Client: What catches my eye at this site is a proline wedged between an isoleucine and a serine, near a lone tryptophan. The target is the endoribonuclease YoeB from Lactobacillaceae, and the binder is an antibody Fv.
Target sequence: MNNWHVQAVKSARKDLKKARQSNLNRALMEIIDTLRTNPYAQTQSFEKLTPPAAGKYSRRLNSQHRVVYIIDIPSHTVTILSAWSHYE
Starting design, VH and VL: VH: QVQLVQSGAEVKKPGSSVKVSCKAFGGTFSNLVISWVRQAPGQGLEWMGRIIPIYGTTNYAQKFQGRVTLIADKSTNTAYMELSSLRSEDTAVYYCAGLDRSTSGFPDPIWGQGTMVTVSS VL: DIQMTQSPSSLSASVGDRVTITCRASQGIGYNLAWYQQKPEKAPKSLIYAADILQSGVPSRFSGSGSGTDFTLTISSLQPEDFATYYCQQTFTLPLTFGGGTKVEIK

Backbone model:
């Protein structure tokens, strides 16, 4: 059972609220469920971001917006760094 | 601030089991992730496994799979490490170490004082 | 499992010296590296996490650097209380393996 603790940095909480109040709410809830279950799952356009040493990952909310997060193995915790951003 | 206090030293015979306790004070036990690390005399640190008390989820190093059992008792704020089929090479100091999941940002590990387990015939 | 190779295994230095300890991972671990200090008959003490971030209360003479596979702990001006054994630990994947340790002795 992959019971990851999912949290967000303070600066990301505004973006998460915005996504929950938008037409992206379902996509966000699916991503959060994925993060709780397996933050490495090969779904939702999972991507390890550049530079690889920074240890950041993303999943797409839609074609424009991503959830960016880090994974802390020792504490079994996923921390969301941003939620209403995109890479082009 | 959370403190971790471990049970006292033990002397065991080969083939027996040992159960080391790790009691948390001054914090929220269910928010901790508790790892167990041992150190044989004159040797380095060796990670054994961890438990996530809120879910009861355990992960063990392959070397200890089948011999170690990690337990969390939320009613007494105490974690336990049980190691079975003891051998002389299990003689070591056993540490518990806690990471508090309720803090935002990076982990702030807290170590118990260690428990010496001596296995001799 | 990820092997952590720490060097040197021991060193002797004088008060005021710059001391450098290295740690190499058998595969890339990003910044997922912690450093610990252990004095005789005591539990380890966390010094650095995420390769280069000092734990609260750790003197500024300690610093960490590196990413990927190669990491360094530096003590810029060795003090008498820094006599200890130092360990790295990768925090990238289970099992969370330690380096073999570096014993620092004060001349």
């Amino acid at each position: 059972m992959n019971n990851w603790h999912v949290q967000a940095v303070k600066s990301a909480r505004k973006d998460l609220k915005k996504a929950r109040q938008s037409n992206l709410n379902r996509a966000l809830m699916e991503i959060i469920d994925t993060l709780r279950t397996n933050p490495y799952a090969q779904t939702q356009s999972f991507e390890k971001l550049t530079p690889p040493a920074a240890g950041k990952y993303s999943r797409r909310l839609n074609s424009q917006h991503r959830v960016v997060y880090i994974i802390d193995i020792p504490s079994h915790t996923v921390t969301i760094l941003s939620a209403w951003s995109h890479y082009e | 601030q959370v403190q971790l206090v471990q049970s006292g030293a033990e002397v065991k015979k080969p083939g027996s089991s040992v159960k080391v306790s790790c009691k948390a004070f001054g914090g929220t036990f269910s928010n901790l992730v508790i790892s167990w690390v041992r150190q044989a005399p004159g040797q380095g640190l060796e990670w054994m496994g961890r438990i996530i008390p809120i879910y009861g989820t355990t992960n063990y190093a392959q070397k200890f799979q089948g011999r170690v059992t990690l337990i969390a008792d939320k009613s007494t704020n105490t974690a336990y490490m049980e190691l079975s089929s003891l051998r002389s090479e299990d003689t070591a100091v056993y540490y518990c170490a806690g990471l508090d999941r309720s803090t935002s940002g990076f982990p702030d590990p807290i170590w118990g004082q260690g428990t010496m387990v001596t296995v001799s015939s | 499992d990820i092997q952590m190779t720490q060097s040197p295994s021991s060193l002797s230095a004088s008060v005021g010296d710059r001391v450098t300890i290295t740690c190499r991972a058998s595969q890339g671990i990003g910044y997922n590296l912690a450093w610990y200090q252990q004095k005789p008959e005591k539990a380890p003490k966390s010094l650095i996490y995420a390769a280069d971030i000092l734990q609260s209360g750790v003197p500024s003479r300690f610093s960490g650097s590196g990413s990927g596979t190669d990491f360094t702990l530096t003590i810029s001006s060795l003090q008498p209380e820094d006599f200890a054994t130092y360990y790295c630990q990768q925090t990238f994947t289970l099992p969370l393996t330690f380096g073999g340790g570096t014993k620092v002795e004060i001349k």
What does the starting design do there?

Consultant: That proline is P74, and both chains reach it: VH R50 hydrogen-bonds to its backbone, while VH L99, VL T91 and VL L96 pack against it. Numbering is sequential along each chain. All structures and effects here are computed, not measured: each effect reflects how a structure prediction model rates the interface. The starting design is the first template.

Client: I'm planning to introduce VH V33N + VL T91W, in CDR-H1 and CDR-L3. What happens to binding?

Consultant: Predicted binding decreases, so the template stays. V33 packs on the target's S75 and T91 on its P74. The variant has no reliable predicted pose, so its new contacts can't be read. Polar N33 and bulky W91 may both suit these places poorly, but the step doesn't separate them.

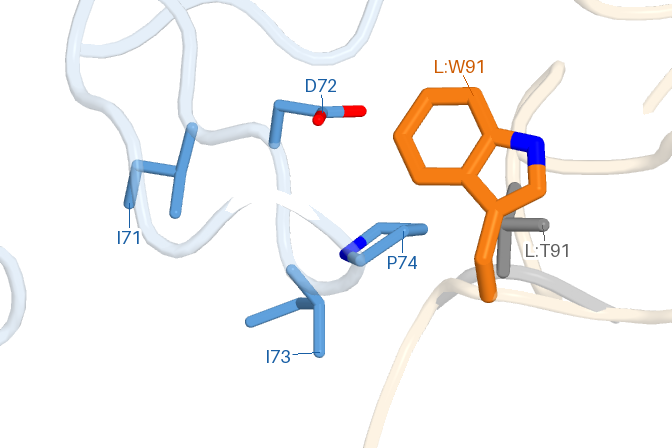
VL T91W laid onto the earlier pose, with the old side chain gray, the new one orange and the target's I71, D72, I73 and P74 blue. In every panel, a dashed line is a polar contact in that particular model; the description keeps to bonds found in a majority of the models.

Client: Does VH R101P + VH P109Y, both in CDR-H3, cost us anything in binding to the target?

Consultant: Yes, the model expects binding to be lost, and the template is kept. R101 packs on the target's H5 and S75, and its side chain hydrogen-bonds to the backbone of H76. A proline side chain can't make that bond, a possible part of the loss. P109 has no steady target contact, and the variant isn't placed confidently, so the effect of Y109 stays open.

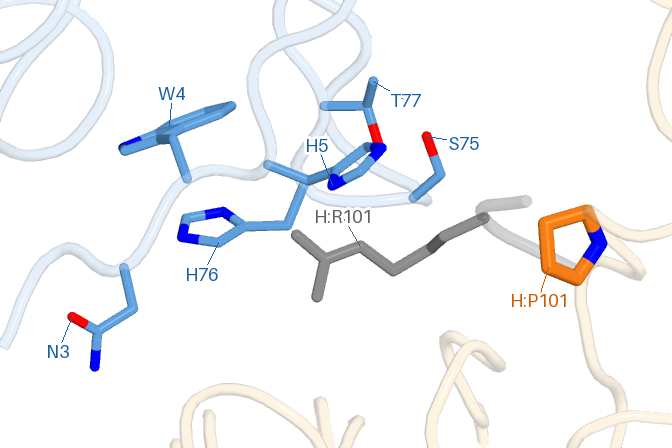
VH R101P laid onto the earlier pose, near the target's H5, S75 and H76.

Client: Is it true, as my colleague thinks, that the VH Y55F + VL G30D variant binds the target more poorly than the template?

Consultant: No, it is predicted to bind more strongly, and it becomes the template. In CDR-H2, F55 keeps the packing Y55 had on the target's N3. In CDR-L1, G30 only grazes A53, whereas D30 forms a salt bridge with K48 and packs on A53 and G55. The new charge pairing probably helps, though the two mutations arrive together.

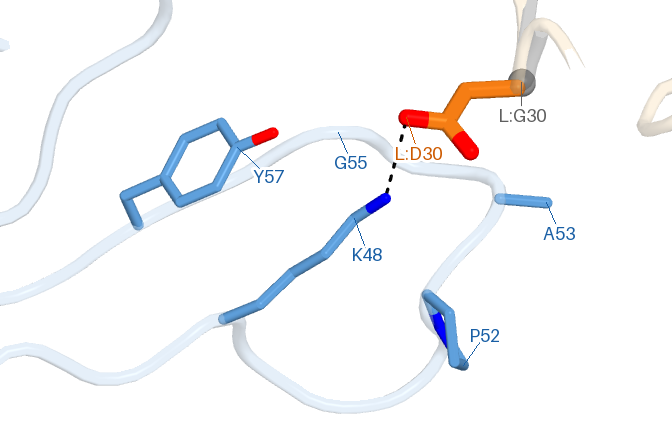
VL G30D beside the target's K48, A53 and G55.

Client: Should I expect VH F55Y + VH L99V + VL Y31F to boost binding?

Consultant: No, expect no real change in predicted binding; the template stays. Y55 still packs on the target's N3. The smaller V99, in CDR-H3, keeps S75 but loses P74, and R50 loses its bond to the P74 backbone. In CDR-L1, F31 keeps packing on A54 and G55 without Y31's backbone-to-backbone hydrogen bond to A53. The contacts don't show what offsets these losses.

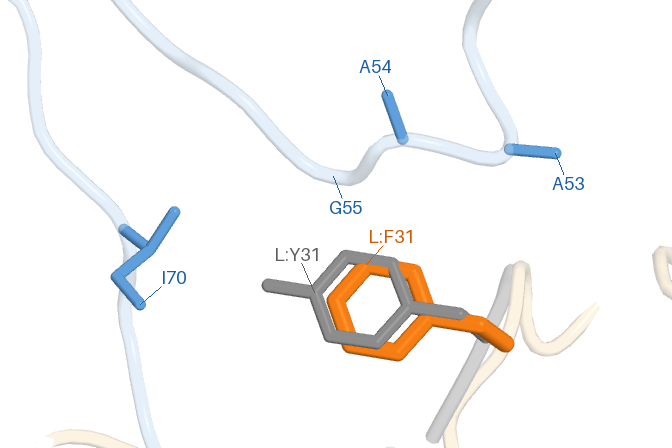
VL Y31F beside the target's A53, A54 and G55.

Client: I'm planning to introduce VH I52Y + VH L99I. What happens to binding?

Consultant: Predicted binding decreases sharply, and the template stays. I52, in CDR-H2, packs on the target's H76; L99 packs on P74 and S75. No trustworthy pose shows what replaces those contacts. Y52 is much larger than isoleucine and may not fit, while I99 is a modest change, but the pair is tested only together.

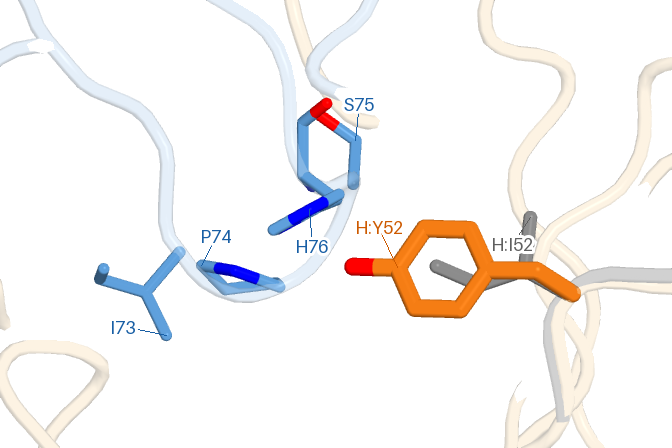
VH I52Y laid onto the earlier pose, near the target's S75 and H76.

Client: Does VL D30E + VL L94Y cost us anything in binding to the target?

Consultant: Yes, a large loss is predicted, so the template is unchanged. D30 holds the salt bridge to the target's K48, and L94, in CDR-L3, packs on I73. E30 keeps the negative charge but is longer; Y94 is bulkier and more polar than leucine. Either size change could disturb the fit, and the model settles on no clear pose to show which.

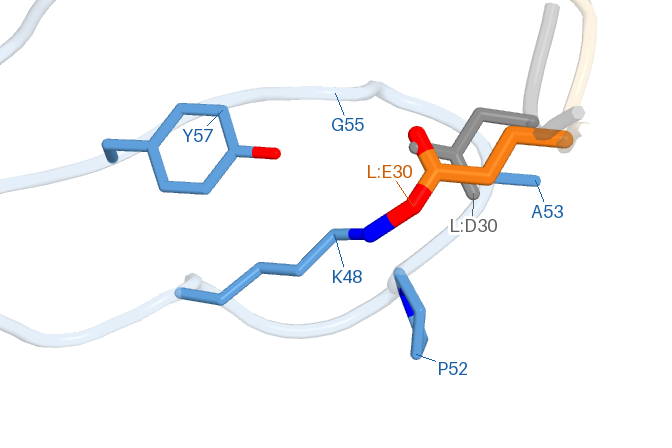
VL D30E near the target's K48, A53 and G55.

Client: Is my colleague right that the VH F55W + VH F106W variant binds more poorly than the template?

Consultant: No, predicted binding is comparable, and the template stays. W55 packs on the target's N3 just as F55 does. At 106, in CDR-H3, neither aromatic makes a steady target contact. One aromatic replaces another at both positions, which probably explains the small effect.

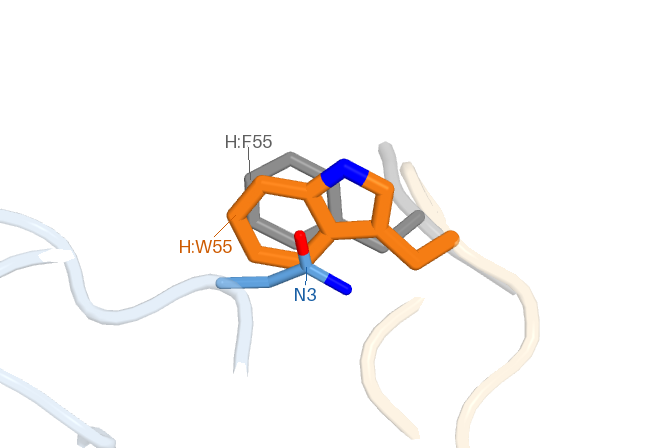
VH F55W beside the target's N3.

Client: Should I expect VL D30G + VL F92L to boost binding?

Consultant: No, expect a steep predicted decline; the template stays. G30 has no side chain to pair with the target's K48 or pack on A53 and G55. F92, in CDR-L3, merely grazes I73 beforehand. The missing charge is the likelier cause, but F92L isn't ruled out, and the variant's own pose is too uncertain to read.

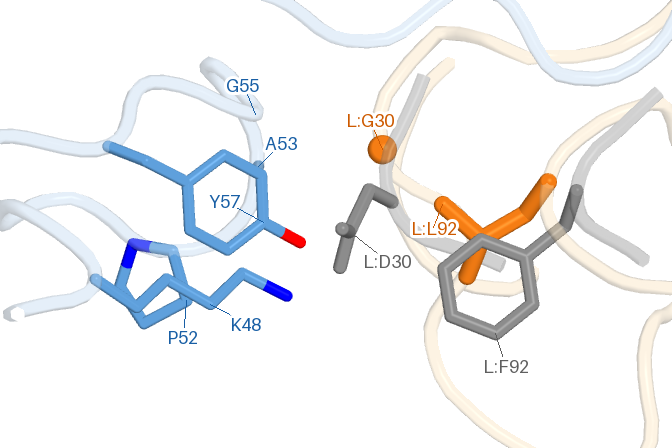
VL D30G + VL F92L, with the target's K48, A53 and G55.

Client: I'm planning to introduce VL D30G + VL P95S. What happens to binding?

Consultant: Predicted binding again decreases greatly, and the template holds. P95, in CDR-L3, has no steady target contact to lose, while D30 has its salt bridge to K48. With D30G common to both this step and the previous one, losing that charge looks the more plausible cause. The pose remains unresolved, so this is still an inference.

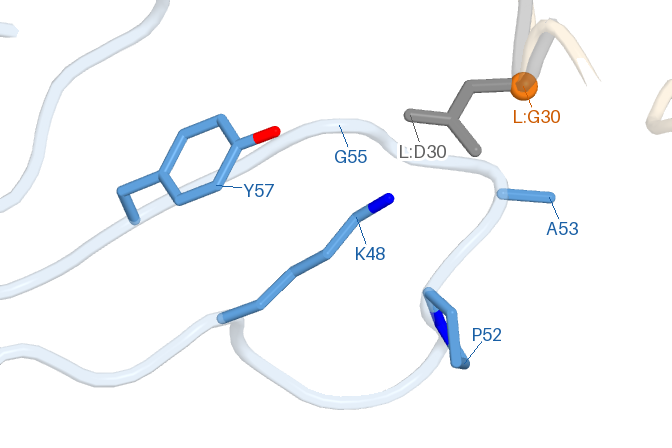
VL D30G laid onto the earlier pose, near the target's K48, A53 and G55.

Client: Does VH R101P + VL Y31L + VL Y49K cost us anything in binding to the target?

Consultant: No, it gains predicted binding and becomes the template. P101 gives up R101's hydrogen bonds to H5 and the S75 backbone, yet packs on the target's H5 and T77. L31 only skims A53 and A54, losing the backbone bond to A53. K49, in the VL framework, has no steady target contact. Meanwhile F55 adds packing on W4 and H5, which may help. R101P sits in a losing step earlier, so its effect seems to depend on its companions.

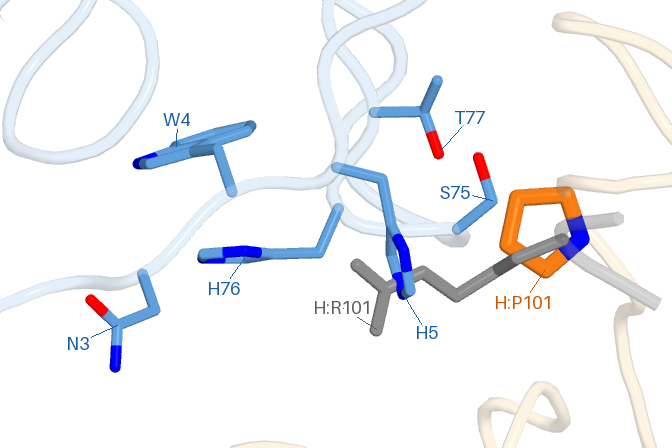
VH R101P beside the target's H5, S75 and T77.

Client: Is my colleague right that VL D30I + VL L96V binds more poorly than the template?

Consultant: Yes, your colleague is right: the predicted loss is large, and the template stays. D30 pairs with the target's K48 and packs on A53; uncharged I30 can't replace the salt bridge. L96, in CDR-L3, packs on P74, and the smaller V96 might also reach less well. Without a dependable pose, their shares can't be divided.

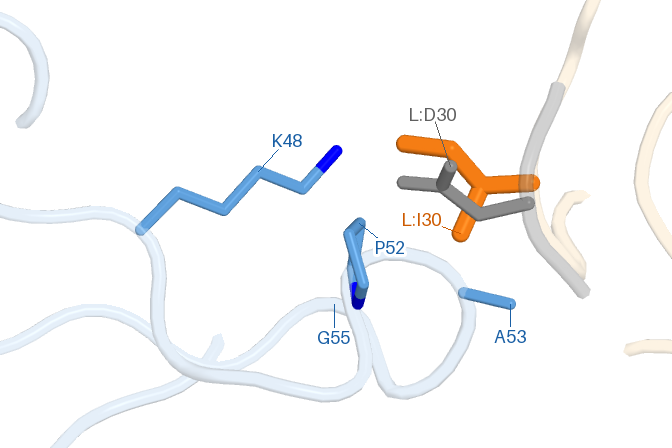
VL D30I laid onto the earlier pose, near the target's K48 and A53.

Client: Should I expect VH L99F + VL L94F to boost binding?

Consultant: No, expect a predicted decline, with the template retained. F99 still packs on the target's P74 and S75, F94 still packs on I73, and L96 even adds I73. But R50 loses its bond to the P74 backbone and F55 loses H5. The larger aromatics may disturb their neighbors, though neither is tested alone.

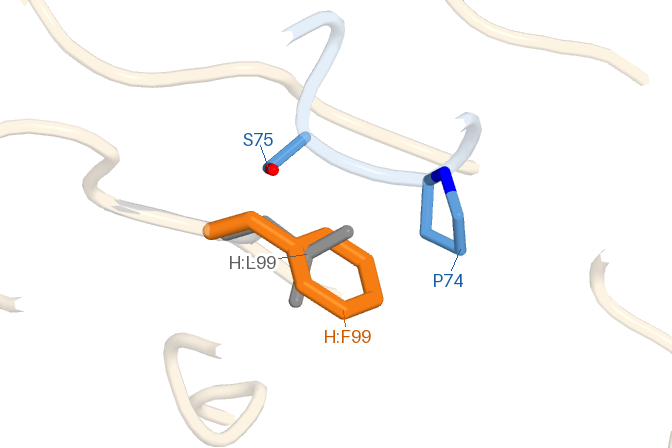
VH L99F beside the target's P74 and S75.

Client: I'm planning to introduce VL D30Y + VL T91L. What happens to binding?

Consultant: Predicted binding drops heavily, and the template stays. Y30 lacks the negative charge that D30 offers the target's K48. L91 replaces a smaller threonine that packs on P74. The lost charge is a likely contributor, but the model gives no firm pose, and T91L may matter too.

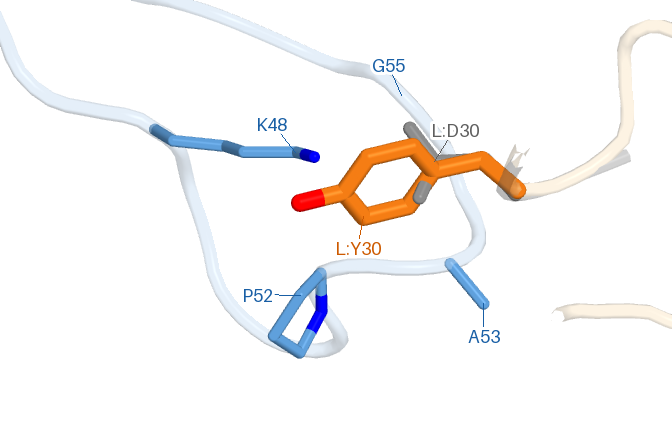
VL D30Y laid onto the earlier pose, near the target's K48 and A53.

Client: Does VH T57K + VH L99I cost us anything in binding to the target?

Consultant: No, it gains predicted binding and becomes the template. K57, in CDR-H2, lightly touches the target's N3 and H76, where T57 has no steady contact. I99 keeps L99's packing on P74 and S75. R50 trades its bond to the P74 backbone for one to H76, and F55 also packs on H76. Those H76 contacts may help, but the gain can't be assigned to either mutation.

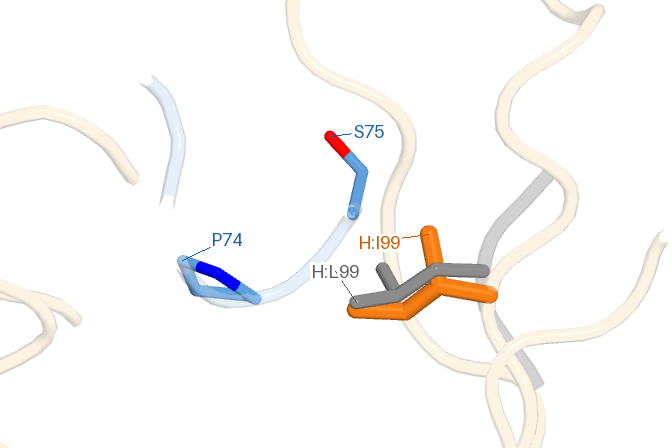
VH L99I beside the target's P74 and S75.

Client: Is my colleague right that VH R50I + VH I99Y binds more poorly than the template?

Consultant: Yes, weaker binding is predicted, and the template stays. I50 can't form R50's side-chain hydrogen bonds to H76 and the I73 backbone; it just grazes the target's P74. Y99 leaves P74 and S75 to pack on and hydrogen-bond with D72. The whole pose shifts: I52 swaps H76 for S75, F55 loses N3 and W4, P101 reaches D72, and S102 reaches T79. The new contacts apparently don't compensate.

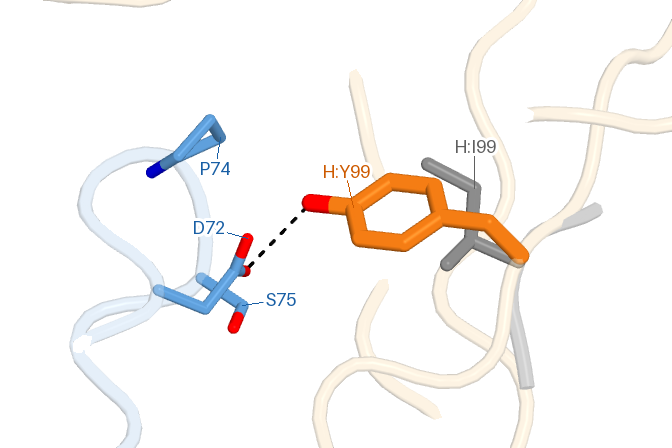
VH I99Y, with the old binder laid onto the new pose, near the target's D72, P74 and S75.

Client: Should I expect VH G105V + VH P107I, both in CDR-H3, to boost binding?

Consultant: No, expect a severe predicted decline; the template stays. G105 scarcely meets the target's Q7, while V105 packs on T79. Neither P107 nor I107 has a steady target contact. V105 is bulkier than glycine, which may strain the fit, but the contacts don't explain so large a drop.

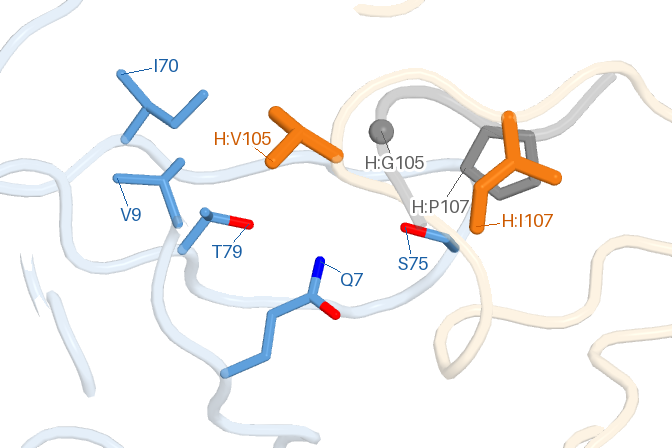
VH G105V + VH P107I, with the target's Q7 and T79.

Client: I'm planning to introduce VH F55Y + VH K57A + VH G105T. What happens to binding?

Consultant: Predicted binding decreases, so the template remains. F55 packs on the target's N3, W4, H5 and H76; Y55 keeps only N3. A57 is too short to retain K57's light touch on N3 and H76, and T105 trades Q7 for faint contact with V9 and I70. P101 gains a backbone hydrogen bond to Q7 and packing on S75 and T77, while D30 loses G55. The reduced packing at 55 may matter, but the mutations aren't separated.

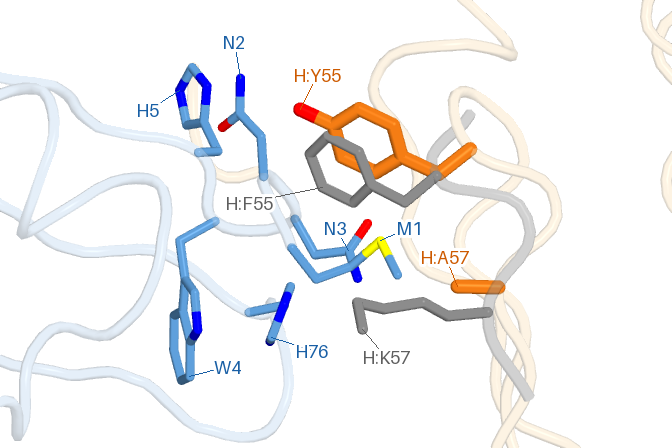
VH F55Y + VH K57A, with the target's N3, W4, H5 and H76.

Client: Does VH D108F + VH P109Y, in CDR-H3, cost us anything in binding to the target?

Consultant: No, it gains predicted binding and becomes the template. F108, like D108, has no steady target contact. Y109 packs on the target's P74, where P109 makes no steady contact. VL K49 now forms a salt bridge with D72, though L96 lets go of P74. The added aromatic packing and charge pairing plausibly help; F108's share is unknown.

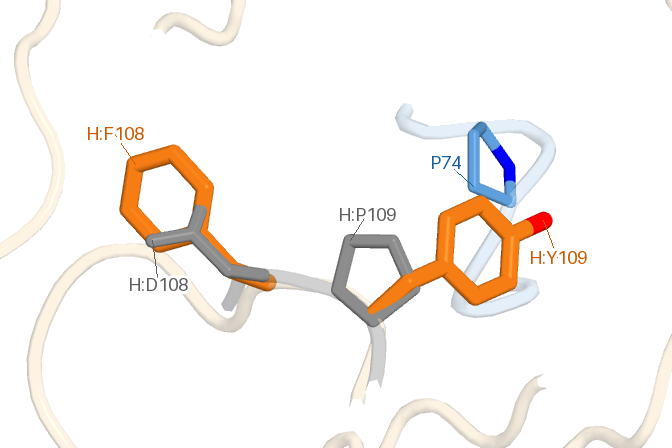
VH D108F + VH P109Y beside the target's P74.

Client: Which design is best overall, and what does this target want from a binder?

Consultant: This latest template is the overall best, predicted to be far better than the starting design. Whether it really binds is unknown.
Final design, VH and VL: VH: QVQLVQSGAEVKKPGSSVKVSCKAFGGTFSNLVISWVRQAPGQGLEWMGRIIPIFGKTNYAQKFQGRVTLIADKSTNTAYMELSSLRSEDTAVYYCAGIDPSTSGFPFYIWGQGTMVTVSS VL: DIQMTQSPSSLSASVGDRVTITCRASQGIDLNLAWYQQKPEKAPKSLIKAADILQSGVPSRFSGSGSGTDFTLTISSLQPEDFATYYCQQTFTLPLTFGGGTKVEIK

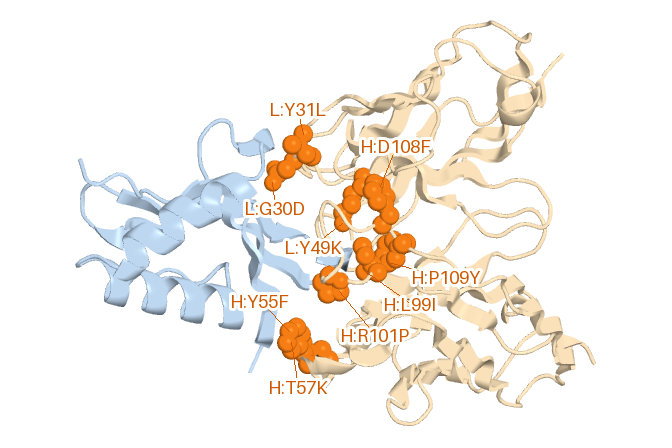
The whole final complex, with the target pale blue, the binder pale orange and the side chains that differ from the start as orange spheres.

Consultant: The predictions most consistently favor aspartate at VL 30, facing the target's K48. Glutamate, glycine, isoleucine and tyrosine there all come with large losses, though always alongside another mutation. Lysine at VL 49 can offer the opposite charge to D72.

Around I73, P74 and S75, the predictions favor compact side chains: V33 and I99 in VH, T91 and L94 in VL. Larger replacements at 99, 91 and 94 appear only in losing steps. Y109 is a useful aromatic against P74 in the final setting, but it also appears in an earlier losing step.

At VH 55, an aromatic suits the patch around N3, and phenylalanine reaches W4, H5 and H76 as well. Keep R50 for its hydrogen bonding and I52 for packing on H76. P101 works in the final setting, not in every one.

What to avoid, on these predictions, is losing the charge at VL 30, putting bulk at VH 52 or VL 91 and 94, or replacing G105. Except at VL 30, most of these warnings rest on one or two combined steps, so they are leanings rather than rules.